The target is a head decoration protein from Pseudomonadota.

Target sequence: MANTNIATGFKPVGARGGSYSGQINRYYVPASDATALFIGDPVVIAGDGDTTGVASVTRATAGTAGRVTGVVVGFDPDPTIRTNGYRAASTAAYVLVADDPDLICEVQEDAVGGALAAVDIGLNADMIAGSGSTATKLSGFQLDTSTKATTATLQLRILGFVQRADNEVGANAKVLVRFNTPTETGAAGSTGV

Starting nanobody, numbered sequentially along the chain: QVQLVESGGGSVQAGGSLRLSCAASGTIAGIKTMGWFRQAPGKEREGVAALRTDYGTTYYADSVKGRFTVSLDNAKNTVYLQMNSLKPEDTALYYCAAVDELVRFGFSPDFLDYWGQGTQVTVSA

Co-folded model of the target and the binder:
Amino acid sequence: MANTNIATGFKPVGARGGSYSGQINRYYVPASDATALFIGDPVVIAGDGDTTGVASVTRATAGTAGRVTGVVVGFDPDPTIRTNGYRAASTAAYVLVADDPDLICEVQEDAVGGALAAVDIGLNADMIAGSGSTATKLSGFQLDTSTKATTATLQLRILGFVQRADNEVGANAKVLVRFNTPTETGAAGSTGV
Amino acid sequence: QVQLVESGGGSVQAGGSLRLSCAASGTIAGIKTMGWFRQAPGKEREGVAALRTDYGTTYYADSVKGRFTVSLDNAKNTVYLQMNSLKPEDTALYYCAAVDELVRFGFSPDFLDYWGQGTQVTVSA
Repeated sequence: MANTNIATGFKPVGARGGSYSGQINRYYVPASDATALFIGDPVVIAGDGDTTGVASVTRATAGTAGRVTGVVVGFDPDPTIRTNGYRAASTAAYVLVADDPDLICEVQEDAVGGALAAVDIGLNADMIAGSGSTATKLSGFQLDTSTKATTATLQLRILGFVQRADNEVGANAKVLVRFNTPTETGAAGSTGV
Repeated sequence: QVQLVESGGGSVQAGGSLRLSCAASGTIAGIKTMGWFRQAPGKEREGVAALRTDYGTTYYADSVKGRFTVSLDNAKNTVYLQMNSLKPEDTALYYCAAVDELVRFGFSPDFLDYWGQGTQVTVSA
């Protein structure tokens, strides 16, 4: 059975892929931010906030040792975005972010550097950005298999393969990851194995 | 602070070849993705080919796969697009673009931060 190549970004999960039960916090995205946000997009603290002191986030940068605060899981109700299910570019919005320091997510690998295999469990890799879908409202992010290595500054740690009947080891498999460059726990990632 | 300058456009008969160049200068060390877009009259800008500067992985639109080759000369900070077996439908203004981020092929032009002025390619029947 071949895995279907459909990027949906990062999906927060519990230990071993169960339901996510960690913290979800509310963040601001200013109208000056020209990058759309979708459910499953990774975000990072932007360093500013709204006039009431709610901290801002922006879409995390793929590669370049970019830090990650968490993953978008939803949006506050707002008349300007109430029907979209995503945050359109250049729209002020509040977003709900899974930002547990020990966040584990499902993400699809892109197979660009070859399909991941069981020997790759424990390696690090960067994420790769892609356009979100206004049809599904979901992120276009994937794990970039061409970046897999032990290098500590790579953004994701590969924990294993998602154990479901519709997912098998091979191209475009969904894998479990942890963010290796989080903003909430220490300055630098760890070397993979 | 990144400047991209294209060259190598021109007119050619169908079946011919052209090589486009895109010279990059300025603060280019952080660039992770470079690529070529094109825009025919009355159409939206579309991605043609891209490469990753750190790994060298290349991507191509289905319409050009097997005919076009993108490559990078690190010593000259220049990206090339070798276009073979050209067709009239390849006629367009070709742009070089770049960004400081790993970006999947098929990306929106909005993902790219740096753009050249474009070079015209005209393919006659």

All the structures and effects described here are computational predictions, assessed at the binding interface, and none has been measured.

The first variant has glutamate in place of Leu102, in the nanobody's CDR3, and its predicted binding is greatly reduced. In the starting design, which serves as the reference, Leu102 packs against the target's Ala62, Gly63, Asp126 and Ile128, while its backbone forms hydrogen bonds with those of Ala62 and Ala129. No reliable pose emerges with glutamate. A carboxylate is probably costly to bury among these mostly nonpolar neighbors, especially next to the negative charge of Asp126.

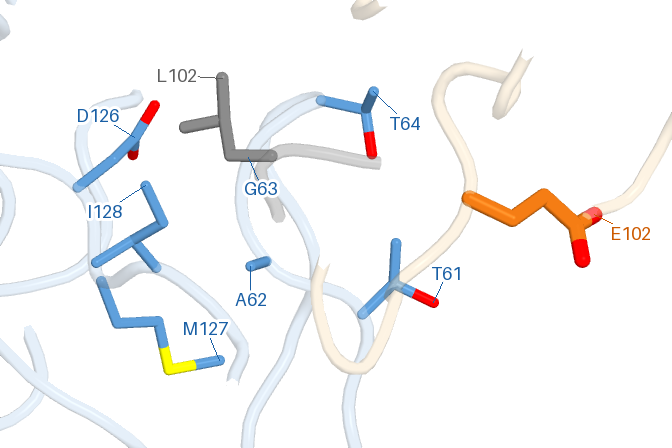
Glutamate (new side chain, orange) in place of Leu102 (old side chain, gray), superposed on the reference pose, with target residues including Ala62, Gly63, Asp126 and Ile128 in blue. Throughout, dashed lines are the polar contacts of just the one model drawn; only those that persist from model to model count as bonds in the text.

Phenylalanine in place of Tyr55, in CDR2, leaves predicted binding essentially unchanged. The tyrosine only grazes Ser146, in a helical part of the target, and phenylalanine packs against the same residue. The hydroxyl group appears to contribute little, and the reference keeps its tyrosine.

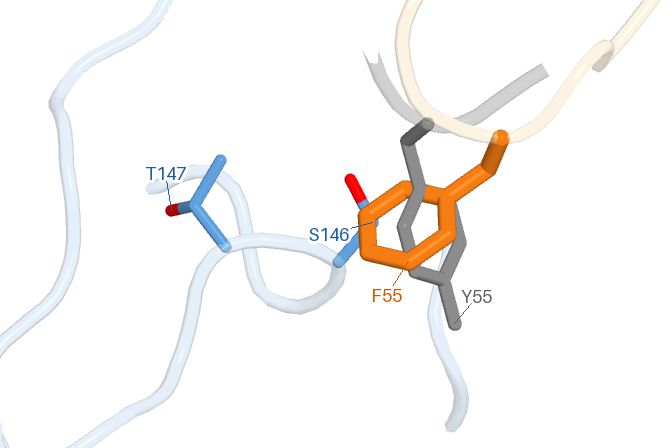
Phenylalanine in place of Tyr55, beside the target's Ser146 and Thr147.

Serine in place of Leu102 is predicted to be strongly deleterious. The model cannot place this variant on the target with confidence. Serine could in principle make the same backbone hydrogen bonds, but it is small and polar, and probably cannot replace leucine's packing between the target's Ala62 and Ile128. Trouble at this position evidently does not require a charge.

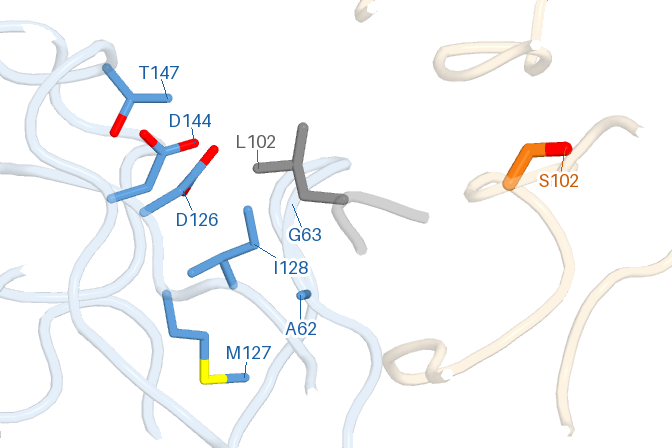
Serine in place of Leu102, superposed on the reference pose near the target's Ala62, Gly63, Asp126 and Ile128.

With phenylalanine in place of Arg52, in CDR2, the design ranks far lower. The arginine forms a salt bridge with the target's Asp144 and a hydrogen bond to Ser146, whereas the variant has no dependable pose. The mutation both removes polar groups and introduces a broad, rigid ring, so this result alone cannot say which matters.

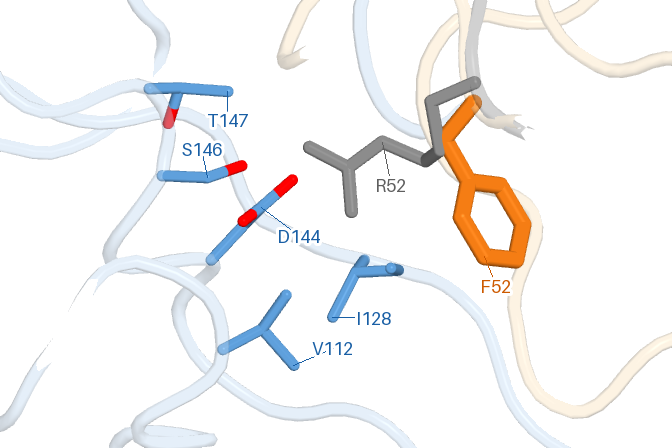
Phenylalanine in place of Arg52, superposed on the reference pose near the target's Ile128, Asp144 and Ser146.

Tyrosine in place of Arg104, in CDR3, is predicted to impair binding severely. Arg104 lies against the target's Ile128, Gly130 and Gln142. It makes hydrogen bonds to Gln142 and to the backbone of Gly140, and its own backbone pairs with that of Ala129. Tyrosine yields no convincing complex, perhaps because a stiff ring cannot reproduce the reach of a flexible chain tipped with hydrogen bond donors.

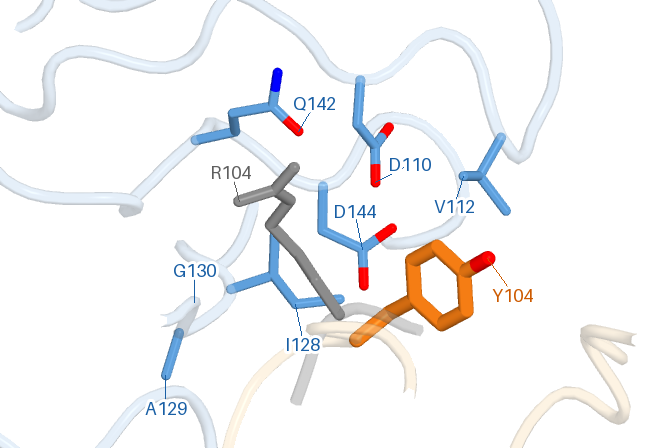
Tyrosine in place of Arg104, superposed on the reference pose near the target's Ile128, Ala129, Gly130 and Gln142.

Methionine in place of Phe111, also in CDR3, is computed to be favorable. Both side chains pack on the target loop formed by Ala129, Gly130 and Ser131, and in the variant the nanobody's Glu101 gains packing against Ala129. Methionine remains hydrophobic but is more flexible, which may let it follow this run of small residues more closely. This variant becomes the reference.

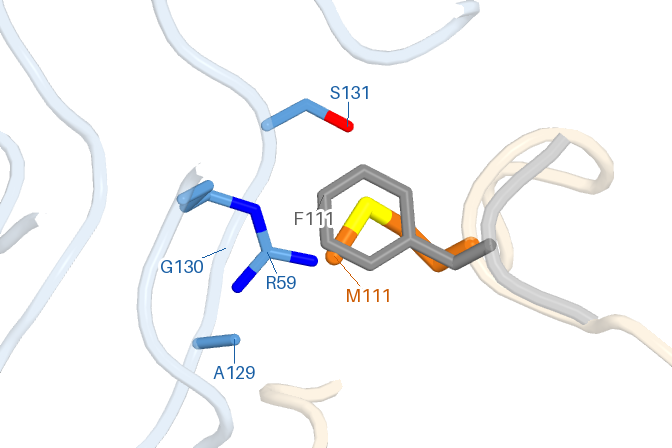
Methionine in place of Phe111, beside the target's Ala129, Gly130 and Ser131.

Predicted binding is improved by leucine in place of Arg52. The salt bridge to the target's Asp144 and the hydrogen bond to Ser146 disappear, and leucine packs on Ile128 instead. The nanobody's Thr57 now packs against Ser146 and forms a hydrogen bond with it. In CDR3, Glu101 loses packing on the target's Thr61 and Ala129, and Arg104 loses packing on Ala129.

The salt bridge is therefore dispensable in the model. Exposed ion pairs often contribute little because both partners must shed water, and a compact hydrophobic contact may be worth more here. Phenylalanine's result at this position may reflect its size or shape, although it was tested before Met111 was present. Leu52 joins Met111 in the reference.

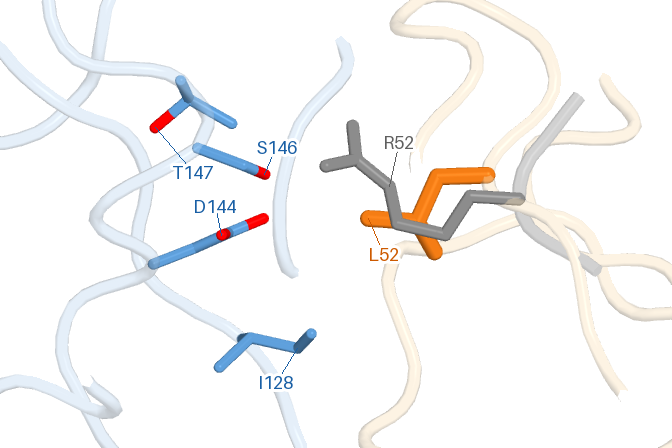
Leucine in place of Arg52, with the target's Ile128, Asp144, Ser146 and Thr147.

A variant with glycine in place of Phe105, in CDR3, ranks higher. Neither residue makes persistent contact with the target, and the only change in contacts is that the nanobody's Thr57 stops packing on Ser146, which does not explain the gain. Glycine permits backbone angles that other residues disfavor and might ease the loop conformation next to Arg104, but this is conjecture. Gly105 is carried into the reference.

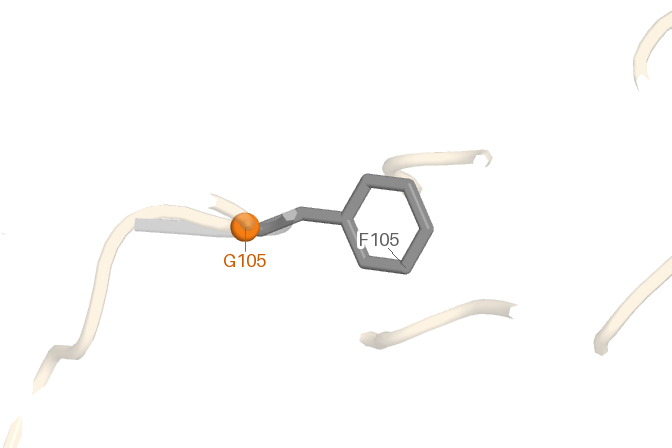
Glycine in place of Phe105, with no target residue near enough to be shown.

Histidine in place of Arg104 is computed to be unfavorable. It preserves the hydrogen bonds to the backbones of the target's Ala129 and Gly140, and packs on Ile128, Ala129 and Gly130. However, both the packing and the hydrogen bond with Gln142 are lost. The shorter side chain seems able to do only part of arginine's work, so Arg104 stays.

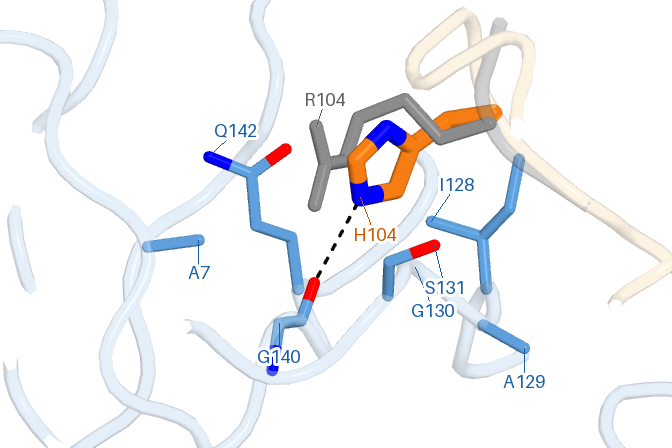
Histidine in place of Arg104, among target residues including Ile128, Ala129, Gly140 and Gln142.

Threonine in place of Leu102 sharply reduces predicted binding. The backbone hydrogen bonds to the target's Ala62 and Ala129 survive, as does packing on Ala62 and Ile128, but the side chain no longer reaches Gly63 or Asp126. Elsewhere, the nanobody's Lys32, in CDR1, loses its contact with Thr64, and Leu52 loses its contact with Ile128. A shorter, more polar residue apparently underfills the site and loosens the surrounding interface, even with the backbone pairing intact.

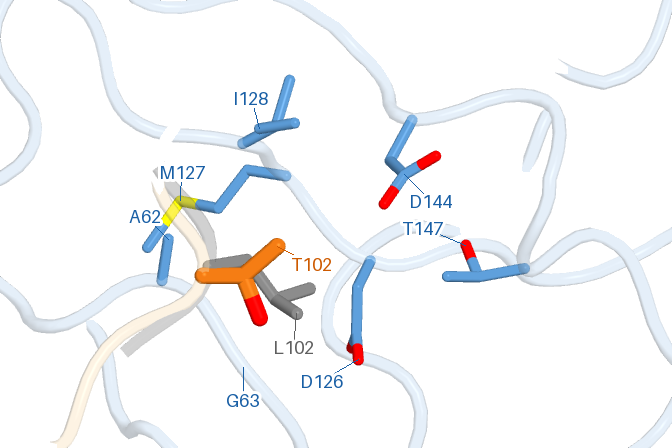
Threonine in place of Leu102, with the target's Ala62, Gly63, Asp126 and Ile128.

Tryptophan in place of Tyr55 ranks lower than the reference. At this stage the tyrosine packs on the target's Thr147, and tryptophan does the same, so the contacts offer no clear explanation. The larger ring finds no additional partner and may be harder to accommodate beside the helix. Tyr55 is retained.

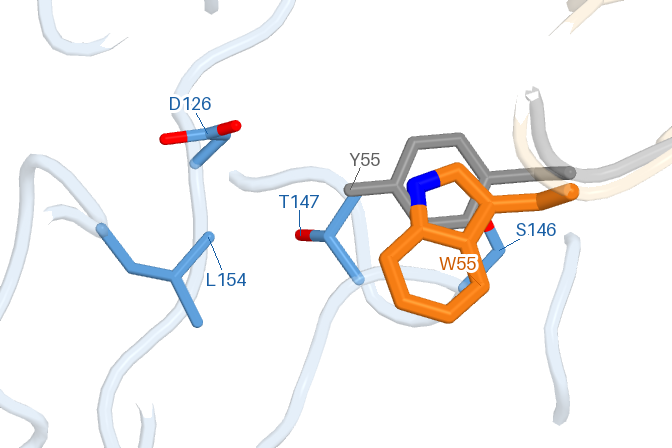
Tryptophan in place of Tyr55, near the target's Asp126, Ser146, Thr147 and Leu154.

Leucine in place of Arg104 is predicted to be highly deleterious. No well-defined pose is found for the variant. Leucine offers a hydrocarbon surface that might suit the target's Ile128, but its side chain cannot donate hydrogen bonds to Gly140 or Gln142. Hydrophobic packing alone appears insufficient here.

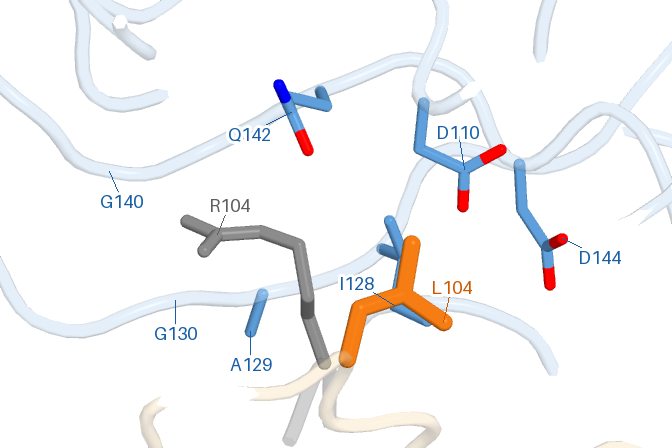
Leucine in place of Arg104, superposed on the reference pose near the target's Ile128, Gly140, Gln142 and Asp144.

With tyrosine in place of Leu102, predicted binding is much reduced. Yet tyrosine packs on the same target residues, Ala62, Gly63, Asp126 and Ile128, and keeps the backbone hydrogen bonds to Ala62 and Ala129. The contacts thus do not account for the loss. Taken with glutamate, serine and threonine, the result suggests a site sensitive to both shape and polarity, where touching the same neighbors does not guarantee an equally good fit.

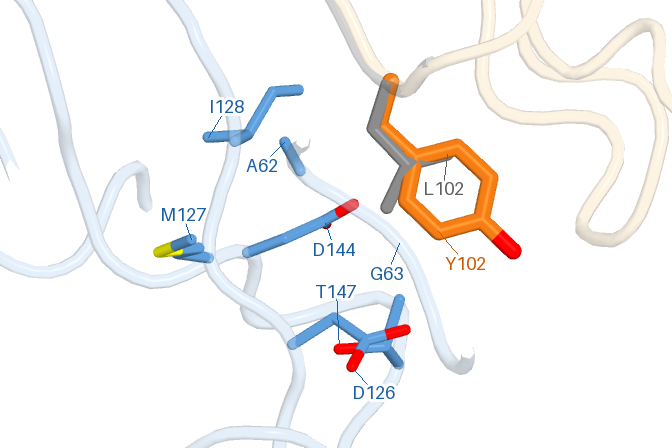
Tyrosine in place of Leu102, with the target's Ala62, Gly63, Asp126 and Ile128.

Histidine in place of Met111 is computed to be very unfavorable. It still packs on the target's Gly130 and Ser131 but loses Ala129, and renewed packing of the nanobody's Thr57 on Ser146 does not compensate. Histidine is rigid like the original phenylalanine, and polar as well. The comparison suggests that this loop is best covered by a pliable, nonpolar side chain, and Met111 remains.

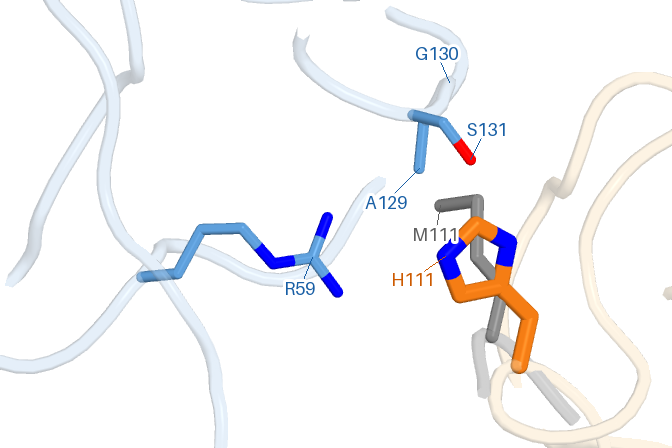
Histidine in place of Met111, beside the target's Arg59, Ala129, Gly130 and Ser131.

Phenylalanine in place of Tyr59, in the nanobody's CDR2, is predicted to be neutral. Either ring packs on the target's Val112, so the contact seems to rest on the aromatic surface, with little need for the hydroxyl group. The reference stays as it is.

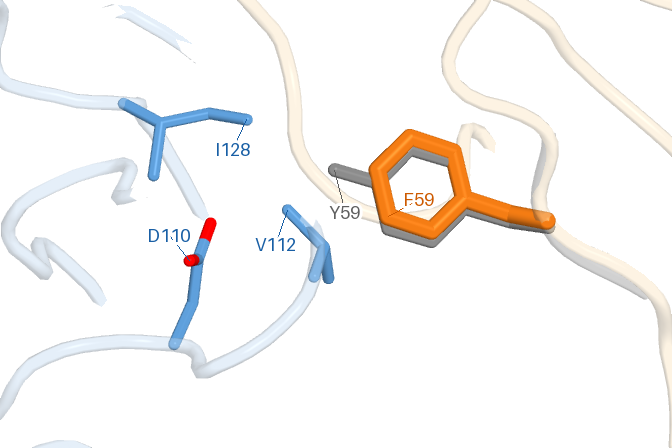
Phenylalanine in place of Tyr59, near the target's Asp110, Val112 and Ile128.

Lysine in place of Asp100, in CDR3, is predicted to impair binding. Both residues merely brush the target's Thr61 and Thr64. The nanobody's Tyr59 even gains a hydrogen bond to Asp110 and packing on Ile128, so the contacts leave the decline unexplained. Reversing the charge might disturb the CDR3 loop or the local electrostatics. Asp100 is kept.

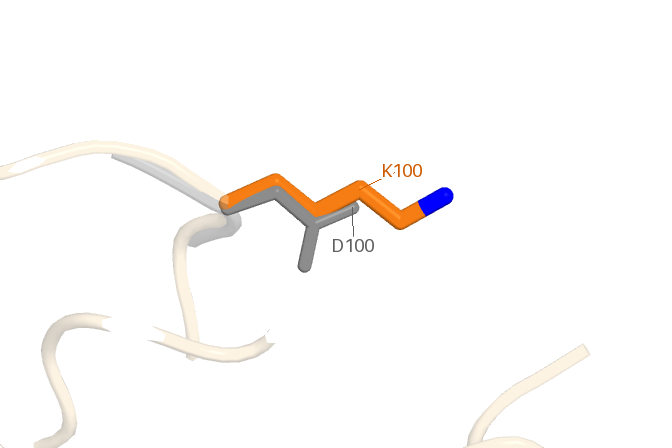
Lysine in place of Asp100, with no target residue close enough to be drawn.

A variant with glutamine in place of Arg104 ranks far below the reference. The nanobody adopts a different pose, in which Gln104 forms hydrogen bonds to the backbones of the target's Phe75 and Gly85 and packs on Gly85. Arginine's contacts with Ile128, Ala129, Gly140 and Gln142 are all absent. Glutamine can donate hydrogen bonds, but it is shorter and uncharged, and apparently cannot hold the original arrangement.

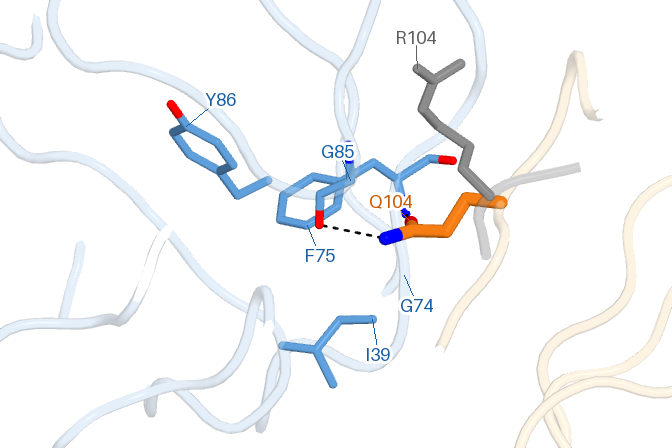
Glutamine in place of Arg104, with the reference nanobody superposed on the new pose near the target's Phe75, Gly85 and Tyr86.

The best design overall has leucine in place of Arg52, glycine in place of Phe105 and methionine in place of Phe111. It ranks far above the starting nanobody, and its interface is predicted with moderate confidence.

Final sequence: QVQLVESGGGSVQAGGSLRLSCAASGTIAGIKTMGWFRQAPGKEREGVAALLTDYGTTYYADSVKGRFTVSLDNAKNTVYLQMNSLKPEDTALYYCAAVDELVRGGFSPDMLDYWGQGTQVTVSA

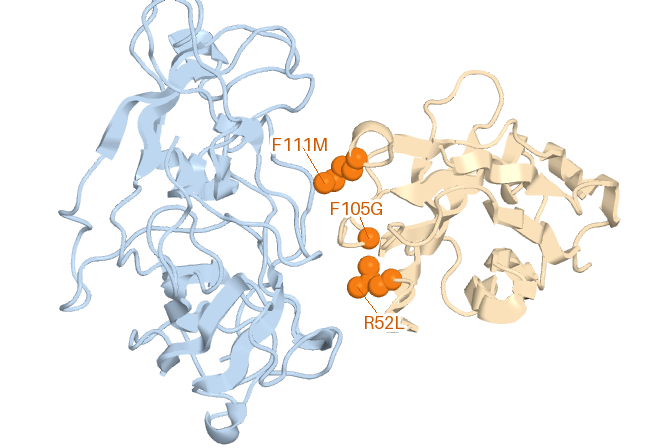
The final complex, with the target in pale blue, the nanobody in pale orange and the side chains that differ from the start as orange spheres.

Against this target, the predictions favor a CDR3 that pairs its backbone with Ala62 and Ala129 and presents closely fitting side chains around Ile128. The nanobody's positions 102 and 104 appear to carry the interface. Position 102 prefers leucine to every smaller, charged or aromatic replacement tried. Position 104 prefers arginine, whose length and hydrogen bond donors serve both Gly140 and Gln142 on the target; histidine is a partial substitute, and tyrosine, leucine and glutamine are much poorer. The nanobody's Glu101 adds a salt bridge to the target's Arg59, and its Lys32 and Thr57 contact Thr64 and Ser146, respectively, although these positions were never varied.

Around this core, the predictions favor a flexible hydrophobic residue at nanobody position 111, over the target loop from Ala129 to Ser131, and a compact aliphatic one at position 52, against Ile128, even at the cost of a salt bridge. Glycine is preferred to phenylalanine at 105, away from direct contact, while tyrosine and phenylalanine serve about equally at 55 and 59. The models argue against phenylalanine at 52, tryptophan at 55, lysine at 100 and histidine at 111, and most consistently against replacing Leu102 or Arg104.